Reading an aromatic groove: designing a binder for a bacterial SET domain

The target is a SET domain-containing protein-lysine N-methyltransferase from Verrucomicrobiota, and the sequence used may be one domain of it. SET domains typically transfer methyl groups to lysine side chains. The site poses a mixed chemical problem. F51, F58, V62 and W64 offer greasy, largely aromatic surface, while E48, H52 and D124 sit close by and ask for polar or charged partners. Around them run loops, such as the one through G21, that present mostly backbone. A binder has to bury the first group without leaving the others unsatisfied.

The target sequence: MSKIQKWTAEDFEIRTSTIEGAGMGLFARHAIGKEDTIGYYTGEVITEKEFHDPNRPFSAYVMWVTKDHILVGEGPKANYTRYINHDDEPNAFLVVSSRWKTARFQALRDIEPGEEILFDYGEDYWE

The binder is a 93-residue minibinder, and its second helix supplies most of the contacts. The starting sequence: GKSDEEYLALLRGENLTPAQRRNLNIFKRQVRLFREQAENKPDVTVSDFVEMLREQGAPGLSAEVTEIYAAAAEVYAREEGSDSLDDFIEFLR

A model of the two together, with the target as the first chain:
Amino acid sequence: MSKIQKWTAEDFEIRTSTIEGAGMGLFARHAIGKEDTIGYYTGEVITEKEFHDPNRPFSAYVMWVTKDHILVGEGPKANYTRYINHDDEPNAFLVVSSRWKTARFQALRDIEPGEEILFDYGEDYWE
Amino acid sequence: GKSDEEYLALLRGENLTPAQRRNLNIFKRQVRLFREQAENKPDVTVSDFVEMLREQGAPGLSAEVTEIYAAAAEVYAREEGSDSLDDFIEFLR
Repeated sequence: MSKIQKWTAEDFEIRTSTIEGAGMGLFARHAIGKEDTIGYYTGEVITEKEFHDPNRPFSAYVMWVTKDHILVGEGPKANYTRYINHDDEPNAFLVVSSRWKTARFQALRDIEPGEEILFDYGEDYWE
Repeated sequence: GKSDEEYLALLRGENLTPAQRRNLNIFKRQVRLFREQAENKPDVTVSDFVEMLREQGAPGLSAEVTEIYAAAAEVYAREEGSDSLDDFIEFLR
């Protein structure tokens, strides 16, 4: 049964990933139930035209919701979800809503305290 | 350090552990994303990509792994005599 939970940055820990060579990762401080919302990807909102603007600095932290609503997870509007790493054996998944212009991470299974949050970024995930 | 031949073998995906395979896949995604964002900038080069990678790193790669791939990309450009990002993307396929 799905449970709506408001998590904040204080409910997670950013520390060295369990994945060799991955740098920093995001870890649960508390048990998170299957299908609970872990968090929404946040940041500056740009359009496809802006995304391709040669004067715009590159960012690897992009999340496509629609062609006119692309989230850039940089700066003060970004949150803890930018640290969620990719893995082929994920415990979270991304839910994108073009109607609500949101991208959120949701638990794929129960996540224990101390587990790293991981999702499968896959090239075809957005299509 | 790695030899030029070892760097090129890494980029070709030769004899990789699962962790190294993951790192290569993330690196390849970063190259494609950089090219995609630079769609209206046809002169962007491997050297430009390397500069960005060293400055910003990449999500999912540690600083150490990032430097390994930056160095590998530099070896590619030198050994192929080409700074073409499109050629590099094709090489990585």

Everything below, structures and binding effects alike, was computed from models; none of it has been tested at the bench.

The first variant carried Q37H, on helix 2. As long as this substitution was included, the binder was predicted to track the starting design closely, so the start remained the lead. Q37 had packed on the target's F51 and F58, with its side chain hydrogen-bonded to the backbone of S59. H37 kept both aromatic contacts and bonded to the backbone of R56 instead. One polar contact probably stood in for the other.

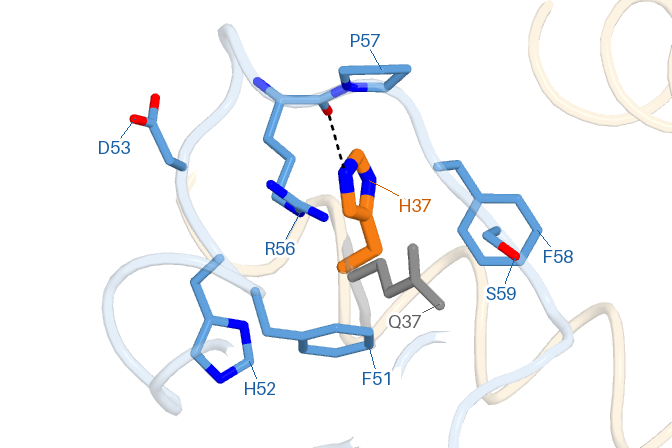
Close-up of Q37H near target residues F51, F58, R56 and S59, with the old side chain in gray, the new one in orange and the target in blue. Each close-up shows one of several predicted models, with close polar atoms joined by dashes; the description keeps to bonds found in a majority of the models.

The variant E36Y changed a neighbor on the same helix, and its predicted target binding was enhanced. It became the current lead. E36 had packed on F51, and its backbone had bonded to H52. Y36 kept both, added packing on H52, and made a side-chain hydrogen bond to E48. A likely reason is that glutamate puts negative charge near the acidic E48, whereas tyrosine is neutral, aromatic and still able to hydrogen-bond.

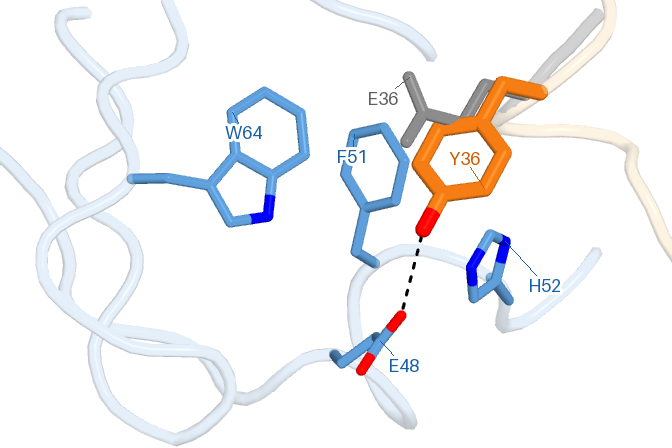
Close-up of E36Y beside target residues E48, F51, H52 and W64.

The next variant paired R22W with L33Q, both on helix 2. Judged against the current lead, the pair conferred far weaker predicted binding, and it was dropped. R22 had packed on the target's I19, and L33 on F58, A60, V62 and W64. The model gave no trustworthy placement for the pair, so its new contacts can't be read. Putting a polar glutamine in a greasy pocket is a plausible part of the problem, but the pair doesn't separate the two effects.

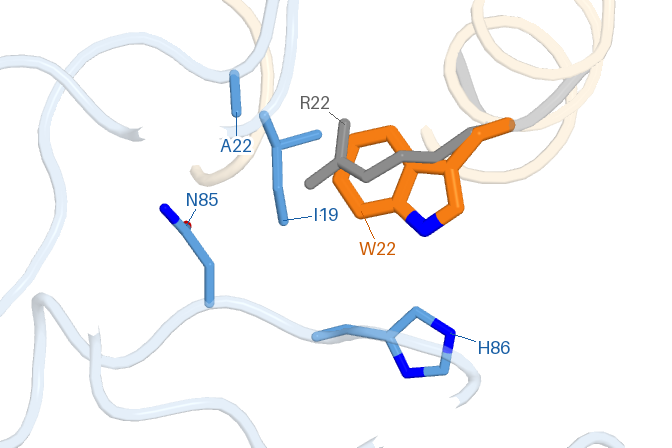
Close-up of R22W, laid onto the earlier design's pose, near target residues I19, A22, N85 and H86.

E39M came next, in the loop after helix 2. The model said it left the interface with the target about as strong as before, and the lead stayed put. E39 had rested against H52, and M39 did the same. Contact with the side of a histidine probably doesn't depend on a charge here.

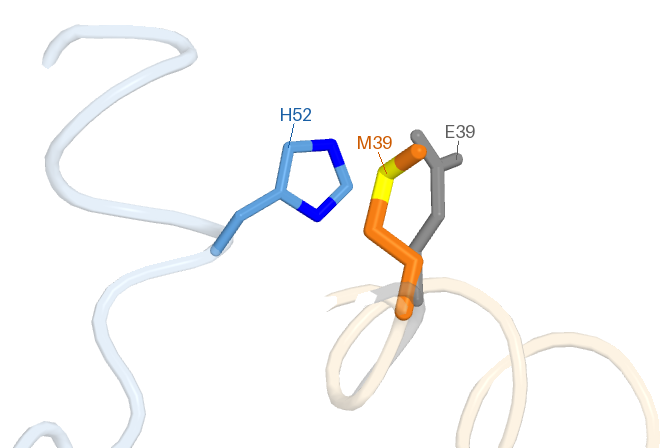
Close-up of E39M against target residue H52.

Another variant combined Q37H with A38L, this time on the background containing Y36. Its predicted affinity for the target was higher than the lead's, and both substitutions were carried forward. H37 still packed on F51 and F58, its side chain now bonded to the backbone of F51, and its own backbone bonded to H52. Neither A38 nor L38 had a steady target contact. Elsewhere, the binder's R29 formed a salt bridge with D124. Q37H had been neutral on the starting design, but the background had since changed, so the gain belongs to the pair.

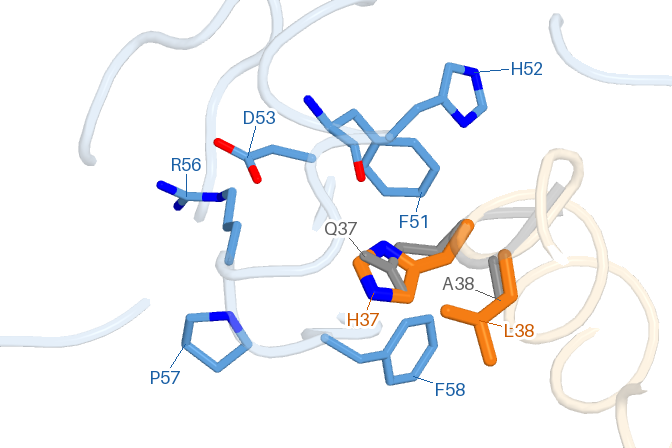
Close-up of Q37H and A38L near target residues F51, H52, R56 and F58.

R22Q and N23Q were then tried together on helix 2. With both in place, the binder was predicted to perform about as well as the lead, which was kept. R22 had packed on I19 and bonded to the backbone of H86; Q22 kept only the bond. N23 had made marginal contact with E20 and G21, while Q23 bonded to the backbone of E20. R29's salt bridge with D124 disappeared from the model. The new polar contact may have offset some of these losses.

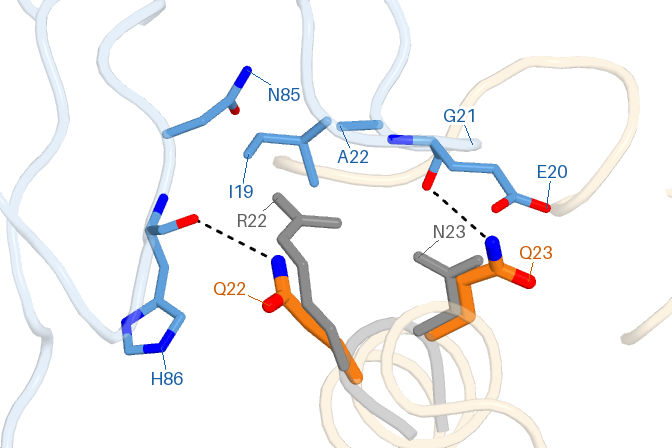
Close-up of R22Q and N23Q near target residues I19, E20, G21 and H86.

P59Y and S62Q altered the loop between helices 3 and 4. Predicted target binding was preserved, without a gain that would displace the lead. P59 had packed on A60 and Y61; Y59 kept Y61 and bonded to the backbones of I84 and H86. Q62 held on to the backbone pairing with G21 but lost the side-chain bond that S62 had made there. Gains and losses seem to have roughly balanced.

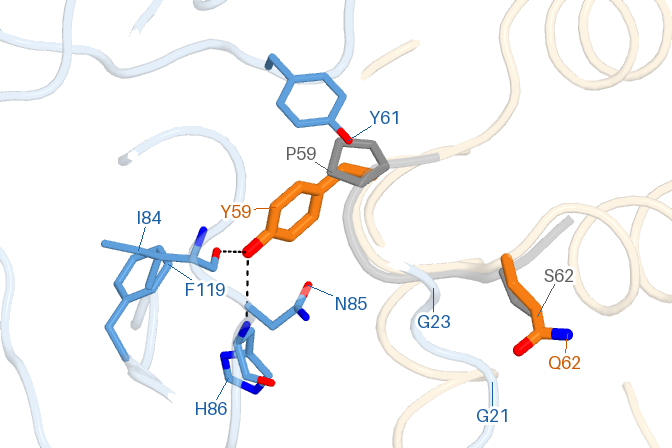
Close-up of P59Y and S62Q near target residues G21, Y61, I84 and H86.

The variant with L33Q and L61Y touched helix 2 and that same loop. Judged against the current lead, it conferred diminished predicted binding and was set aside. L33 had packed on F58, A60, V62, W64 and W126, whereas Q33 reached only F58. Position 61 had slight contact with G21, A22 and G23 before and after. The lost greasy contacts suggest that Q33 did the harm, though the pair can't prove it.

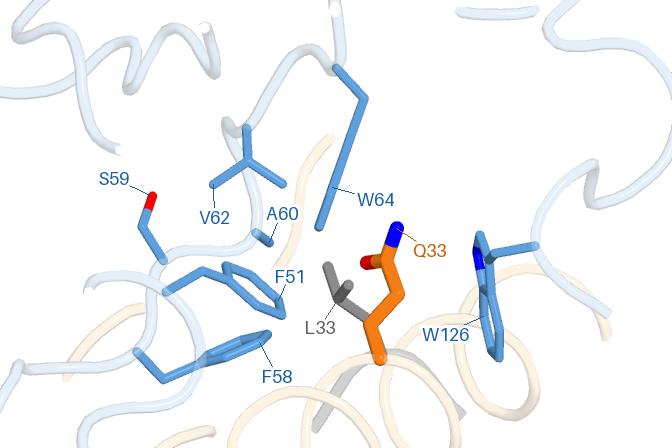
Close-up of L33Q among target residues F58, A60, V62, W64 and W126.

F34L and H37Y were introduced together on helix 2. The model said they weakened the interface severely, and the lead was unchanged. L34 still packed on F58, as F34 had. Y37 kept its packing on F51 and F58, but its side chain bonded to the backbone of R56 rather than F51. The salt bridge between R29 and D124 was also lost. These local contacts don't fully explain so large a drop, nor do they show which substitution was responsible.

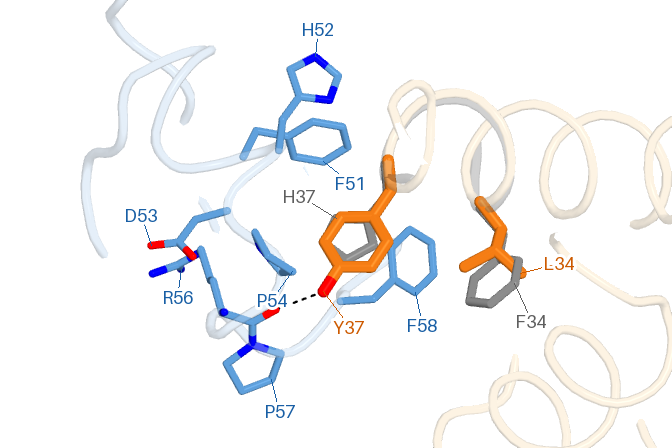
Close-up of F34L and H37Y near target residues F51, H52, R56 and F58.

E39L returned to the loop after helix 2. Its predicted affinity was similar to the lead's, so nothing was carried forward. In this lead, E39 both packed on H52 and hydrogen-bonded to it; L39 kept only the packing. Some contacts made by R22 and R29 vanished too. As with methionine, a greasy side chain could apparently replace the charged one at little predicted cost.

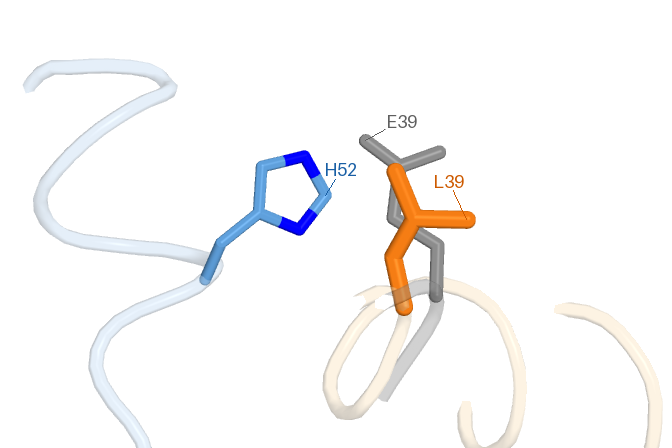
Close-up of E39L against target residue H52.

N25K placed a positive charge on helix 2. As long as it was included, the binder was expected to stay level with the lead, which held its place. N25 had no steady target contact, while K25 formed a salt bridge with D88. The opposite charges explain the new contact, but not why it brought no predicted benefit. The backbone bond from H37 to H52 was absent from this model, a possible offset.

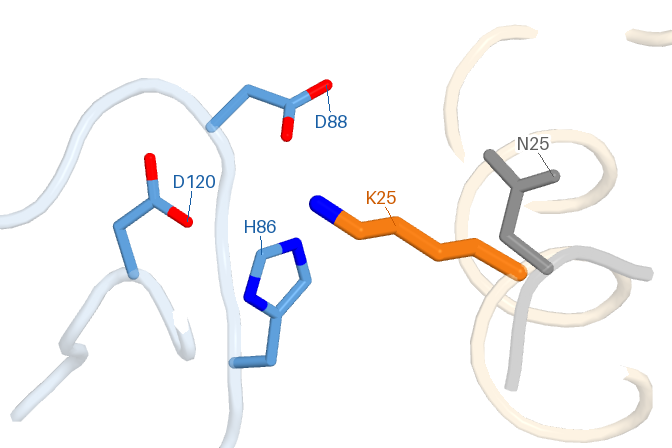
Close-up of N25K near target residues H86, D88 and D120.

R22Q was also tried alone. Predicted target binding was preserved, and the lead stayed as it was. Q22 gave up the packing on I19 but kept the side-chain bond to the backbone of H86. That retained polar contact may be why the shorter, uncharged side chain was tolerated.

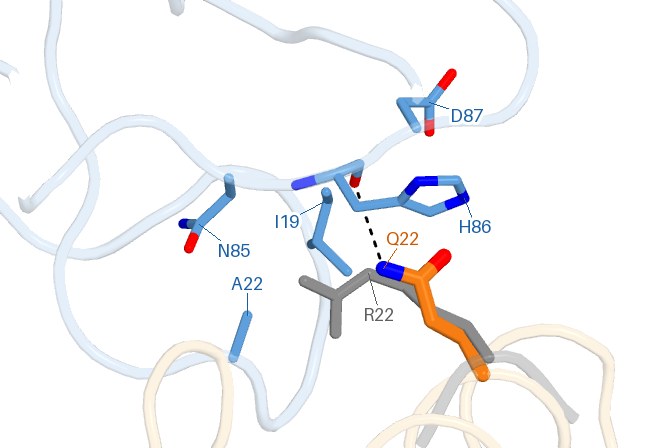
Close-up of R22Q near target residues I19, N85 and H86.

L33I swapped one greasy side chain for another of the same size on helix 2. Judged against the lead, it conferred diminished predicted binding and was not kept. I33 still packed on F58, A60 and W126 but lost V62 and W64. The likely lesson is that shape matters here as well as greasiness: isoleucine branches closer to the backbone than leucine does.

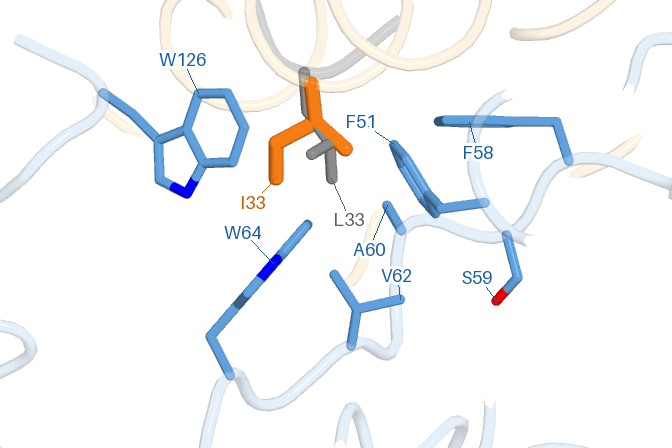
Close-up of L33I among target residues F58, A60, V62, W64 and W126.

N40H changed the loop after helix 2. The model said it left the interface intact, with no meaningful change from the lead, which was retained. N40 had made only slight contact with H52, and H40 packed on it more firmly. The extra contact probably sits at the edge of the interface, where it adds little.

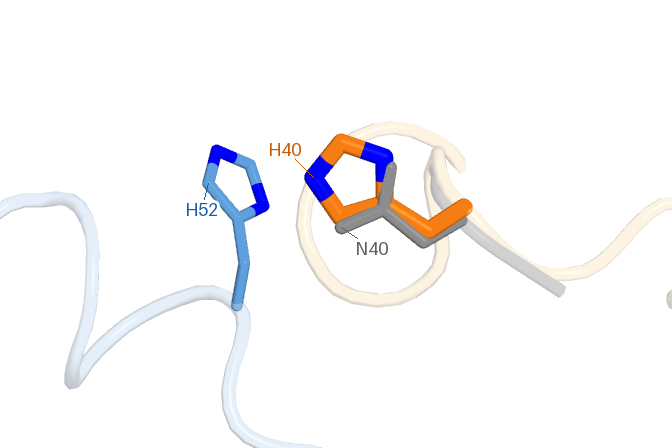
Close-up of N40H beside target residue H52.

F34D and Y36R were combined on helix 2. Predicted affinity was far lower than the lead's, and the pair was rejected. F34 had packed on F58; Y36 had packed on F51, H52, W64 and W126 and bonded to E48. No reliable placement emerged for the variant. Swapping two aromatic side chains for charged ones probably stripped away greasy contact, but the share owed to each is unknown.

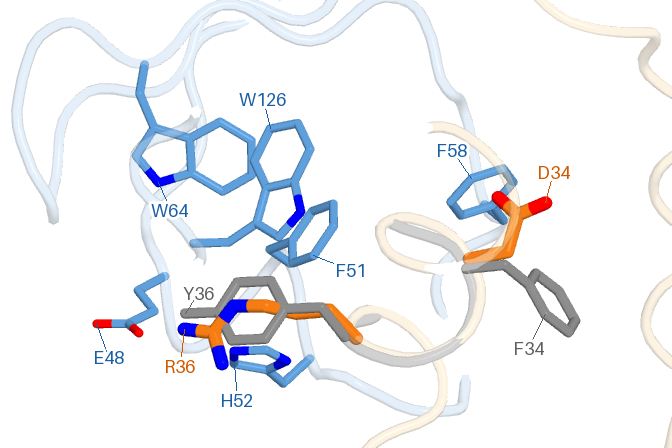
Close-up of F34D and Y36R, laid onto the earlier design's pose, near target residues E48, F51, F58, W64 and W126.

N23I put a greasy side chain on helix 2. With it included, the binder was predicted to keep pace with the lead, which remained in place. N23 and I23 both made only marginal contact with E20 and G21. A position that touches so little probably has little say in binding.

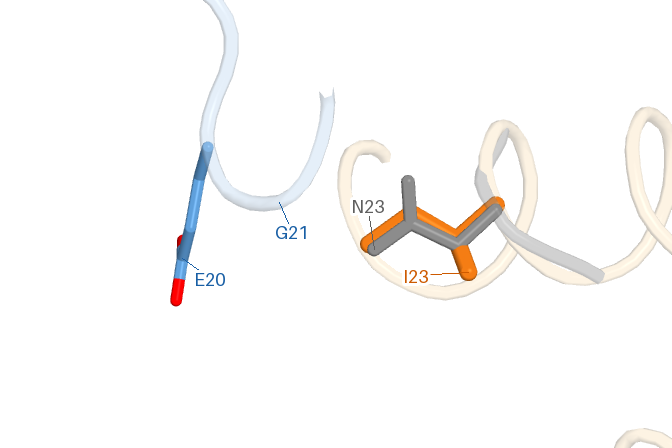
Close-up of N23I near target residues E20 and G21.

R22E and Y36P were tried as a pair on helix 2. Predicted target binding was greatly diminished, and the lead stood. The model offered no dependable pose, so the new contacts are unknown. Proline commonly disrupts helices and also removes the tyrosine's aromatic ring, a plausible cause, but R22E reversed a charge at the same time.

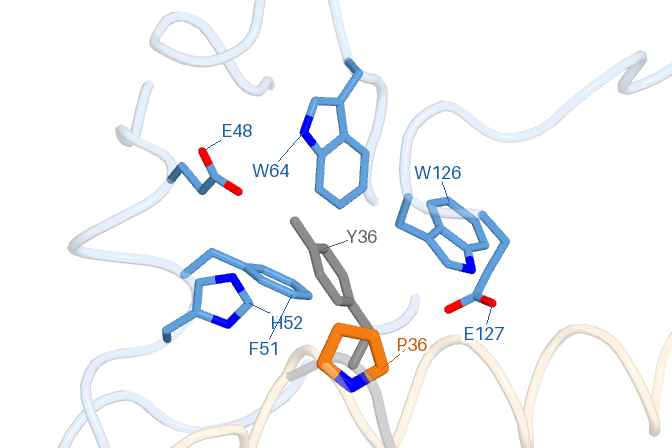
Close-up of Y36P, laid onto the earlier design's pose, near target residues E48, F51, H52, W64 and W126.

F34N tested position 34 by itself. Judged against the lead, it conferred weaker predicted binding and was not adopted. N34 still touched F58, but contacts from R22 and R29 were lost elsewhere. A small polar side chain is probably a poor substitute for an aromatic ring facing another one.

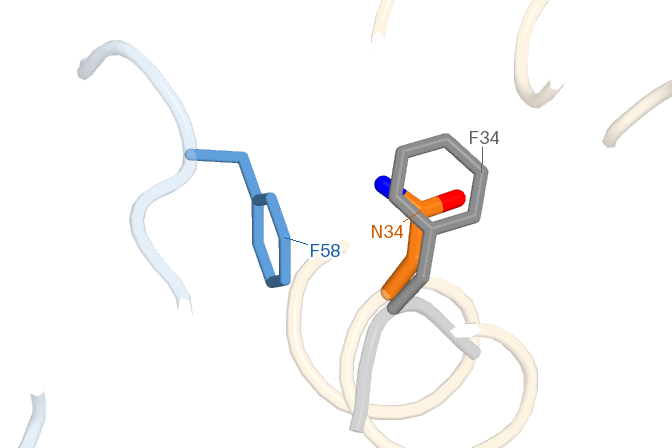
Close-up of F34N beside target residue F58.

The overall best was therefore the starting design plus E36Y, Q37H and A38L, with predicted binding far better than the start's. Its sequence: GKSDEEYLALLRGENLTPAQRRNLNIFKRQVRLFRYHLENKPDVTVSDFVEMLREQGAPGLSAEVTEIYAAAAEVYAREEGSDSLDDFIEFLR

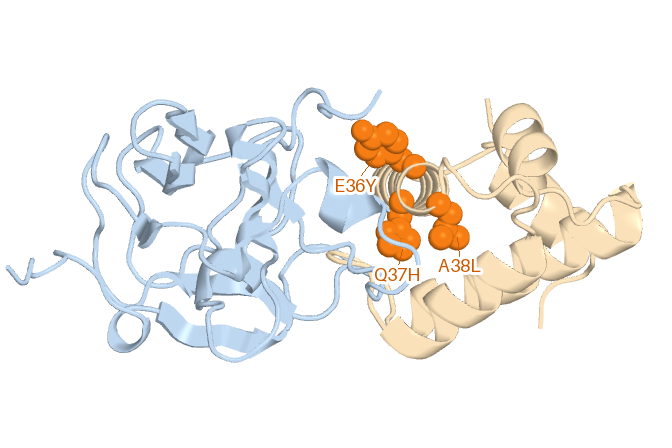
The whole final complex, with the target in pale blue, the binder in pale orange, and the side chains that differ from the start as orange spheres.

What does this target want? The predictions favor a helix that lays greasy side chains over F51, F58, V62 and W64. Position 33 favors leucine: isoleucine was worse alone, and glutamine fared badly in both of its pairs. Position 34 favors phenylalanine: asparagine was worse alone, while leucine and aspartate appeared only in pairs that did far worse. Position 36 favors tyrosine, which combines aromatic packing with a hydrogen bond to E48; arginine and proline there belonged to failed pairs, so their own costs are unsettled.

Position 37 accepts histidine, but the predicted gain came only with L38 alongside it. At position 22, glutamine can replace arginine; tryptophan and glutamate remain doubtful, having been tested only in poor pairs. Positions 23, 25, 39 and 40 tolerated every change tried, so they look like places to tune other properties. R29, near the acidic D124, was never varied, and its salt bridge came and went between models. Above all, avoid putting polar or charged groups where the helix meets the aromatic surface, and don't assume that an added contact at the rim will improve predicted binding.